Side-chain swaps in a minibinder against a Lachnospiraceae HAD hydrolase

The surface this binder covers is a patch of strands, flanking helices and connecting loops, where hydrophobic side chains lie among charged ones. It belongs to a HAD hydrolase (family IA, variant 3) from Lachnospiraceae.

Target sequence, possibly one domain of the protein: MKKKYQNIFLDLDGTIMDSGSGIMKSVQYALDHFSLPNEPEEKLRRFVGPSLQDSFMRFYGFSEEKAKEAISYYREYYPEKGMYDAFLYPGMEECMKKMHEGGKKLVLLTSKPLFFATQIIAHFGLSPYFFLEIGTELKEQHSDKSFLMEQAIEKGCFQREDCLMVGDTVYDIQGAKDAGIDSVAALYGYGERKEIETANYFIEKPLDLLKIVF

Starting binder, 92 residues: MSLEEIYKIIEKGKKLVADESKSKIERMIDALVTLENVIYGNVNEEKSKEVWKDFSEESLKIVLKNRLEIARLLFGDEVAEELKKIIKKAEE

Folding the sequences together gives this model.
């Protein structure tokens, strides 16, 4: 019998939905306050997936304090204009419905603050499919993907061999490796192909996931 | 959803979980549907109950705890404490 993944961890941004438009506009709004107008898309797109705190510090060299200030500006725009400026990847809702109806335990696993993530999931009608919703606090402490996967495993009382992380960036794939669980790279998302090639499985569209988990 | 509508859902949930003729699992599913109606508002209750029937008591406890955490994030402590009472009653 092939390996049976019972617990399916799903990243939000770049995996369930294309949220790039809303996120990148919100980031640019924040960067405008630091005399960084009109930043190129190739830099802004790196913010789709990882936590905001880590992204401002890593990609722009901000101090911890300056990153917190940038997040404050980001949150002037994001709840008002950015949060719902997104769309589901084609076939994703059908995929989630079939996995849920097939007895899989779906887990939302996102570096996004849970306060925002749960509202987004509800807005797009996806809430009925989730067994657990796991995200970060508004302070974005403990936002590392492997830490969040450990939380999900603990809270769900899961066995690691039954868990599968589906994500689009290196943070998902490396996070899964660090947590000792298998991974699926969503090739349609925001990650760099070279950075995600160590995933156990690869999907070119959401419905391909059904071939892996059934 | 207005606070009035939320408390109407909560009062219905209190009655559902107080029905001693139901099994513990049935009462826990009623609690879960109550929490989801408060949190999400447009739950297909019959379909949700059908799916949750396949889950163990321990799995339902896990889901209920996660939903309670979400309710507290969205609506604050007063709503969350009322929902917690519903969960506790269902688990008796």

Every structure and every effect on binding described here is computed, not measured. Each mutant is built on the current lead and compared with it, beginning with the starting binder.

1. What happens with phenylalanine in place of Tyr40, in the binder's second helix, and tyrosine in place of Arg67, in its fourth? Predicted binding is far weaker. Tyr40 hydrogen-bonds to target Glu133 and rests on Ala122 and Ser127, while Arg67 bonds to the target backbone at Phe130 and Phe131. Both swaps remove the groups making those bonds, but the mutant cannot be placed reliably, and neither can be blamed alone.

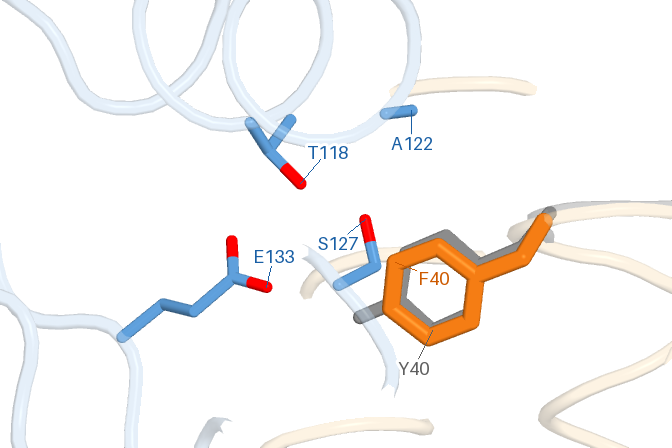
Phenylalanine in place of Tyr40, overlaid on the earlier pose, with the old side chain gray, the new one orange, and target Thr118, Ala122, Ser127 and Glu133 blue. Here and below, any dashes link polar atoms that lie close in one sampled model; some don't hold up in repeat predictions, and the text doesn't count them.

2. How does valine in place of Ser59, in the fourth helix, fare? It comes out far behind in the prediction, with no dependable binding position. The serine hydrogen-bonds to target Lys105 and touches Phe131. Valine cannot form that bond, which suggests that the lysine needs a polar partner here.

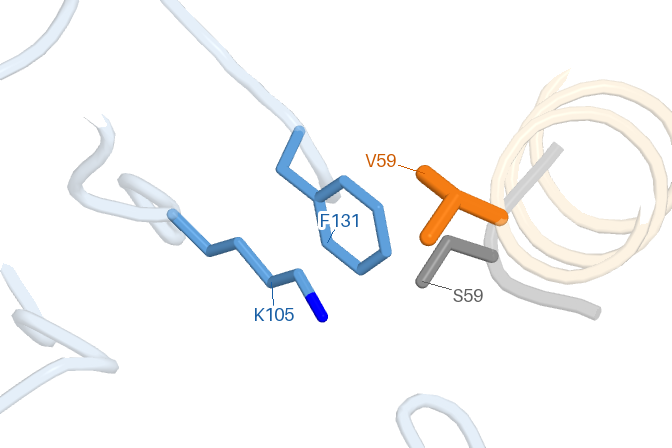
Valine in place of Ser59, beside target Lys105 and Phe131.

3. What about aspartate in place of Ile62 and tryptophan in place of Arg67, both in the fourth helix? The mutant ranks far worse, and its placement is uncertain. Ile62 nestles among target Phe131, Leu132, Gly156 and Cys157, where burying a charge is probably costly. Tryptophan is also unlikely to reproduce arginine's backbone bonds, so either swap could be responsible.

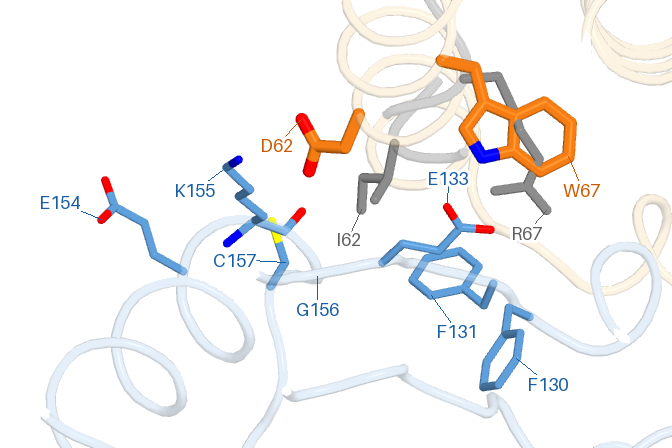
Aspartate in place of Ile62 and tryptophan in place of Arg67, with target residues including Phe130, Phe131, Gly156 and Cys157.

4. What follows from methionine in place of Trp52, in the third helix, and glutamate in place of Ser59? The predicted effect is positive, and this becomes the current lead. Methionine gives up tryptophan's contact with target Phe131 and only grazes Pro128, which binder Lys47 now meets. Glu59 stays against target Phe131 and replaces serine's hydrogen bond to Lys105 with a salt bridge. That charge pairing is a plausible benefit, though the two swaps are not separated.

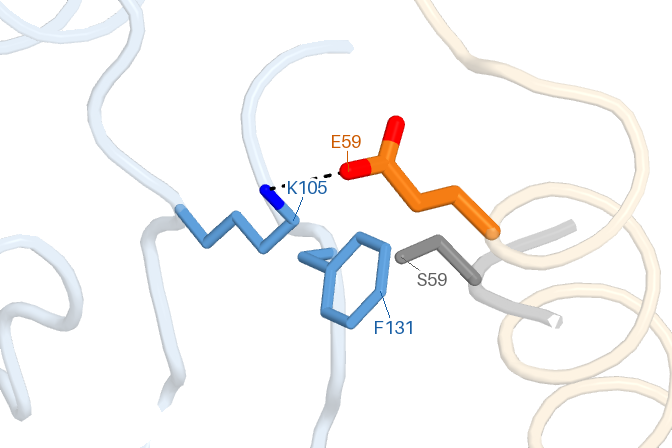
Glutamate in place of Ser59, with target Lys105 and Phe131.

5. How does the binder respond to lysine in place of Val51, in the third helix, plus tyrosine in place of Arg67? It falls far behind in the prediction, so the current lead stays. Lys51 keeps valine's contacts with target His100 and Pro128, but loses Tyr129 and a backbone hydrogen bond to His100. Tyr67 merely brushes target Phe130, where arginine bonds to the backbone of both Phe130 and Phe131.

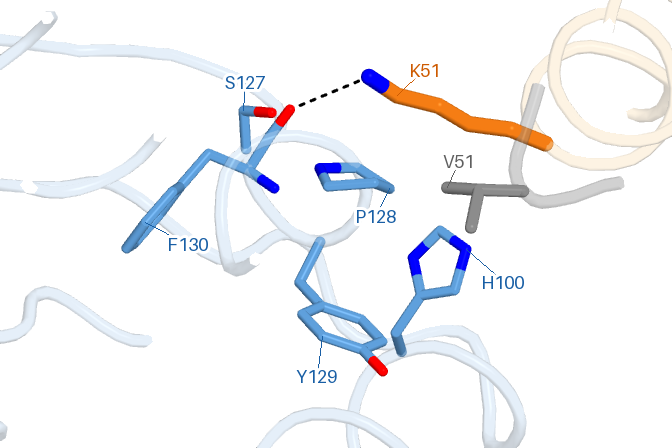
Lysine in place of Val51, near target His100, Pro128, Tyr129 and Phe130.

6. And lysine in place of Val51 alone? Predicted binding is stronger, and the swap is carried forward. Lysine lies against target His100 and hydrogen-bonds to it, giving up Pro128 and Tyr129. Elsewhere, binder Ile62 gains target Cys157 and binder Leu74 gains Thr118 and Gln119, while binder Tyr40 and Lys47 lose some packing, so the benefit may not be purely local. The previous mutant differs only at position 67, which ties its large loss to replacing the arginine.

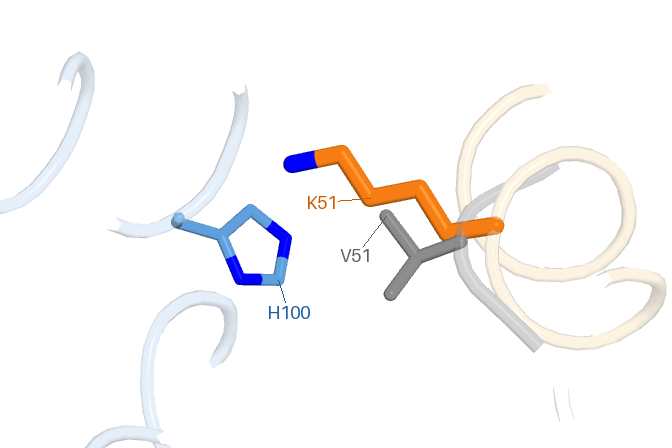
Lysine in place of Val51 beside target His100, with the old binder overlaid on the new pose.

7. What does glutamate in place of Asn66, in the fourth helix, do? It ranks worse and is not kept. Both residues touch target Leu132 and hydrogen-bond to the backbone of Glu133, so the contacts do not explain the drop. One possibility is that a negative charge sits poorly so near the target's own glutamate.

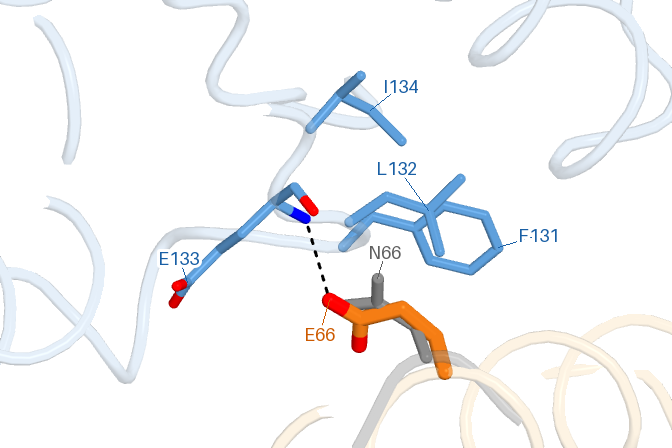
Glutamate in place of Asn66, alongside target Phe131, Leu132, Glu133 and Ile134.

8. Where does glutamate in place of Ile62 rank? Far below the current lead. Isoleucine's contacts with target Phe131, Leu132, Gly156 and Cys157 all vanish, and the glutamate lies against Lys155 instead. Binder Glu69 also loses its salt bridge to that lysine. In keeping with the earlier aspartate mutant, this hydrophobic patch appears to suit a nonpolar side chain much better than an acid.

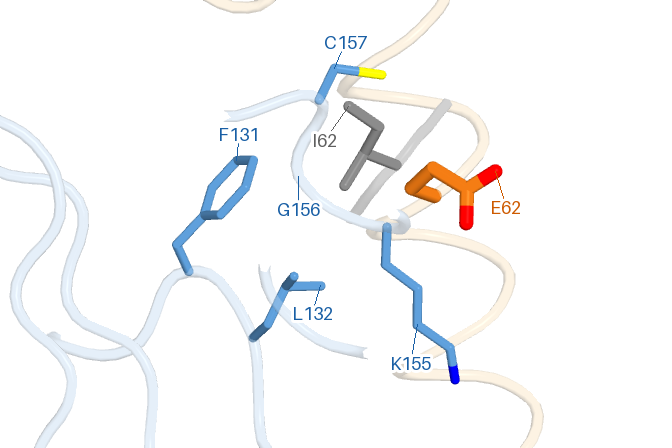
Glutamate in place of Ile62, with target Phe131, Leu132, Lys155, Gly156 and Cys157.

9. What comes of arginine in place of Phe55, in the loop before the fourth helix, and aspartate in place of Asn66? The predicted effect is negative, and neither is retained. Arg55 still meets target Phe131, and Asp66 preserves the contact with Leu132 and the bond to the Glu133 backbone. Binder Ile62, however, loses touch with target Leu132 and Cys157. That loosening may matter, as may having an acid at position 66 again.

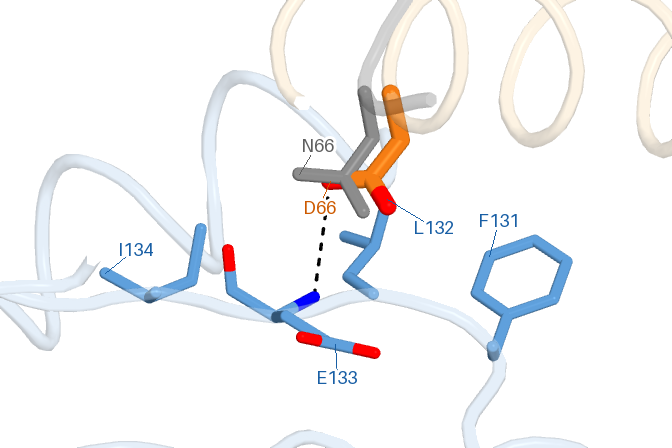
Aspartate in place of Asn66, near target Phe131, Leu132, Glu133 and Ile134.

10. How about tryptophan in place of Met52, restoring the starting residue, with glutamate in place of Leu73 in the fourth helix? The pair comes out ahead in the prediction and becomes the current lead. Met52 has no consistent target contact, whereas tryptophan lightly touches Phe130 and Phe131. Glu73 keeps leucine's contact with target Leu114 and reaches Glu137, despite their like charges. Binder Tyr40 and Ile70 gain packing on target Thr118 and Leu114, respectively, and binder Lys51 bonds to the Pro128 backbone. A better overall fit may explain the gain, but neither swap can take sole credit.

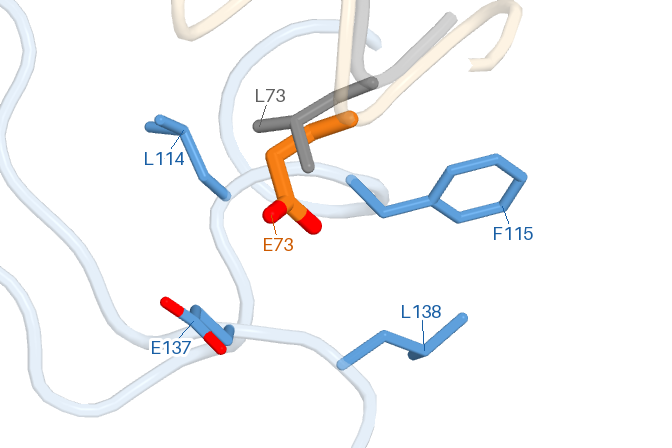
Glutamate in place of Leu73, with target Leu114, Phe115, Glu137 and Leu138.

11. What is the effect of phenylalanine in place of Asn66? Predicted binding is much weaker, and no trustworthy pose emerges. Asparagine sits close against the target strand at Leu132 and bonds to the Glu133 backbone. A phenyl ring cannot make that bond and is probably too bulky for the space.

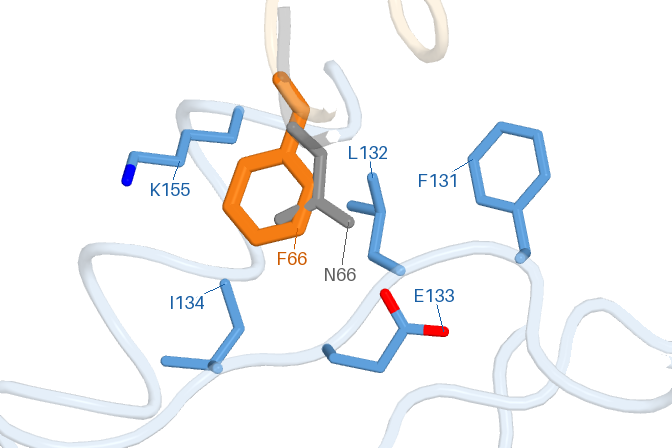
Phenylalanine in place of Asn66, beside target Phe131, Leu132, Glu133, Ile134 and Lys155.

12. How do tyrosine in place of Glu59 and isoleucine in place of Asn66 fare together? They rank far worse, leaving the binder's position unresolved. Tyrosine lacks the charge for the salt bridge to target Lys105, and isoleucine has no polar group to offer the Glu133 backbone. Either loss could account for the result.

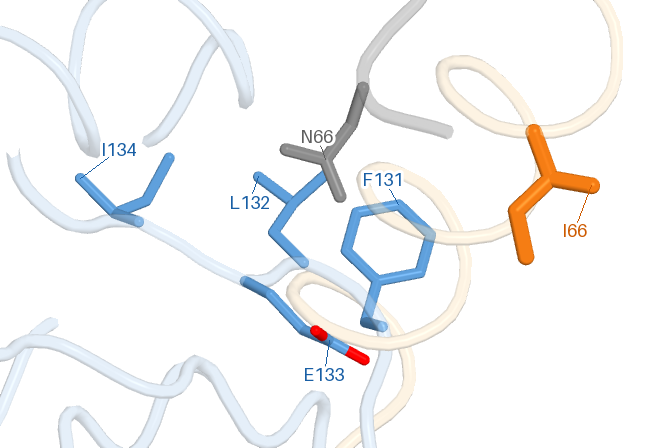
Isoleucine in place of Asn66, overlaid on the earlier pose, with target Phe131, Leu132, Glu133 and Ile134.

13. What happens with leucine in place of Ile39, in the second helix? The prediction is essentially unchanged, and the current lead keeps its isoleucine. Ile39 only skims target Thr118, and leucine makes no lasting contact. A conservative swap at the edge of the interface seems to have little to disturb.

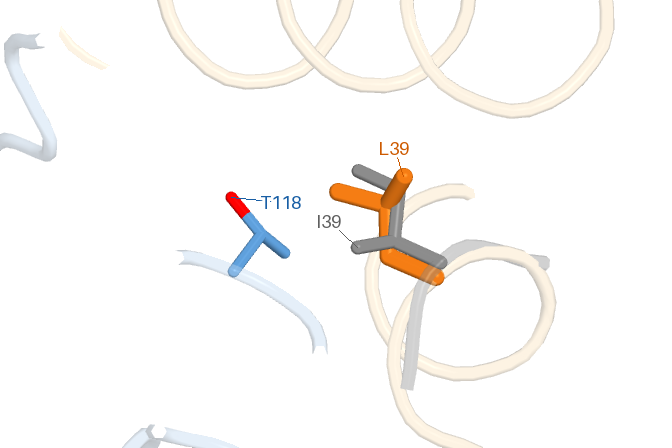
Leucine in place of Ile39, with target Thr118.

14. What results from aspartate in place of Phe55 and methionine in place of Leu74, in the fourth helix? The mutant comes out behind in the prediction and is set aside. Asp55 trades packing against target Phe131 for a salt bridge with Lys105. Met74 meets target Thr118, whereas leucine covers Phe115 and Gln119. The new contacts apparently do not make up for the lost ones, though each swap's share is unknown.

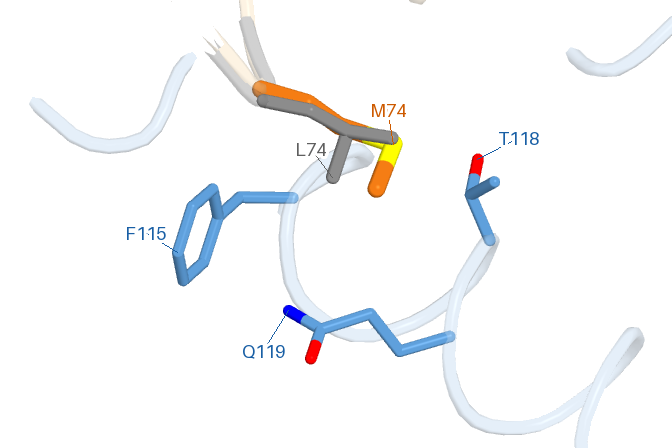
Methionine in place of Leu74, near target Phe115, Thr118 and Gln119.

15. What about serine in place of Tyr40 with arginine in place of Glu69, in the fourth helix? The predicted effect is strongly negative. Serine loses tyrosine's contacts with target Thr118, Ser127 and Glu133 and scarcely reaches Pro128. Position 69 gives up its salt bridge to target Lys155, and the arginine pairs with Glu133, bonds to Thr118 and touches Leu114. The whole binder shifts, breaking the bond from its Asn66 to the target backbone, so the new contacts seem to come at the expense of better ones.

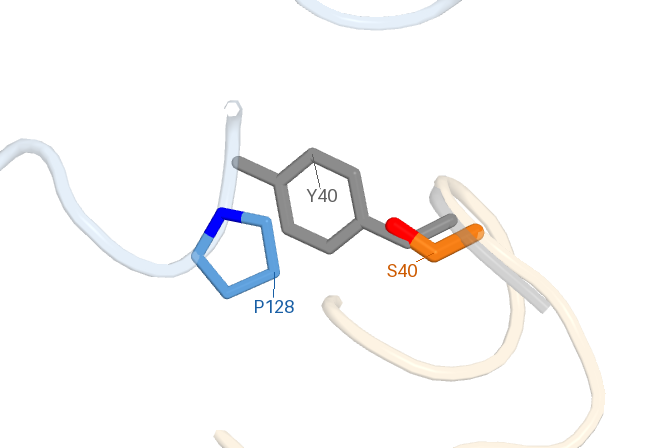
Serine in place of Tyr40 near target Pro128, with the old binder overlaid on the new pose.

16. Where do tryptophan in place of Tyr40 and tyrosine in place of Lys51 leave the binder? About level in the prediction, so the current lead stands. Trp40 hydrogen-bonds to target Thr118 instead of Glu133 and rests on Ala122 and Ser127. Tyr51 stays against target His100 without lysine's bonds to the backbone of Pro128 and Phe130. Both positions may accept another large, hydrogen-bonding side chain, although opposing effects could also be cancelling.

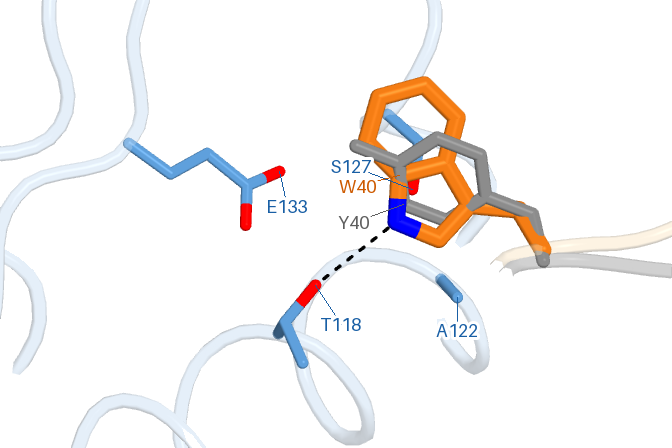
Tryptophan in place of Tyr40, with target Thr118, Ala122, Ser127 and Glu133.

The best design overall is mutant 10, which ranks far better than the start and has a confidently predicted interface. It carries lysine in place of Val51, glutamate in place of Ser59 and glutamate in place of Leu73.

Final sequence: MSLEEIYKIIEKGKKLVADESKSKIERMIDALVTLENVIYGNVNEEKSKEKWKDFSEEELKIVLKNRLEIARELFGDEVAEELKKIIKKAEE

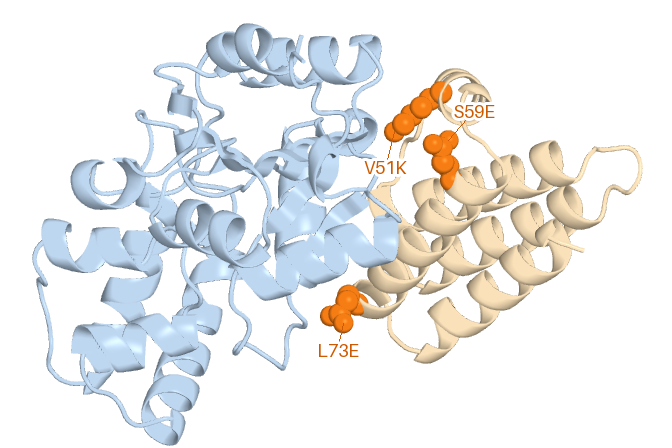
The whole final complex, with the target pale blue, the binder pale orange and the side chains that differ from the start as orange spheres.

What does this target want from a binder? The predictions favor a helix laid along target residues Phe130 to Glu133, combining hydrophobic packing with hydrogen bonds to their backbone. Binder Asn66 and Arg67 supply those bonds, and every mutant replacing either ranks worse. Nonpolar Phe55, Ile62 and Val63 on the binder cover target Phe131, while binder Ile70 and Leu74 lie against the target helix bearing Leu114 to Gln119.

Around that core, the predictions favor binder glutamates at 59 and 69, facing target Lys105 and Lys155, a large hydrogen-bonding aromatic at 40, and a long polar side chain at 51 beside target His100. Binder Trp52 and Glu73 are supported only as a pair, and position 39 accepts isoleucine or leucine. The swaps to avoid are valine at 59, an acid at 62, an acidic or bulky hydrophobic residue at 66, and an aromatic at 67.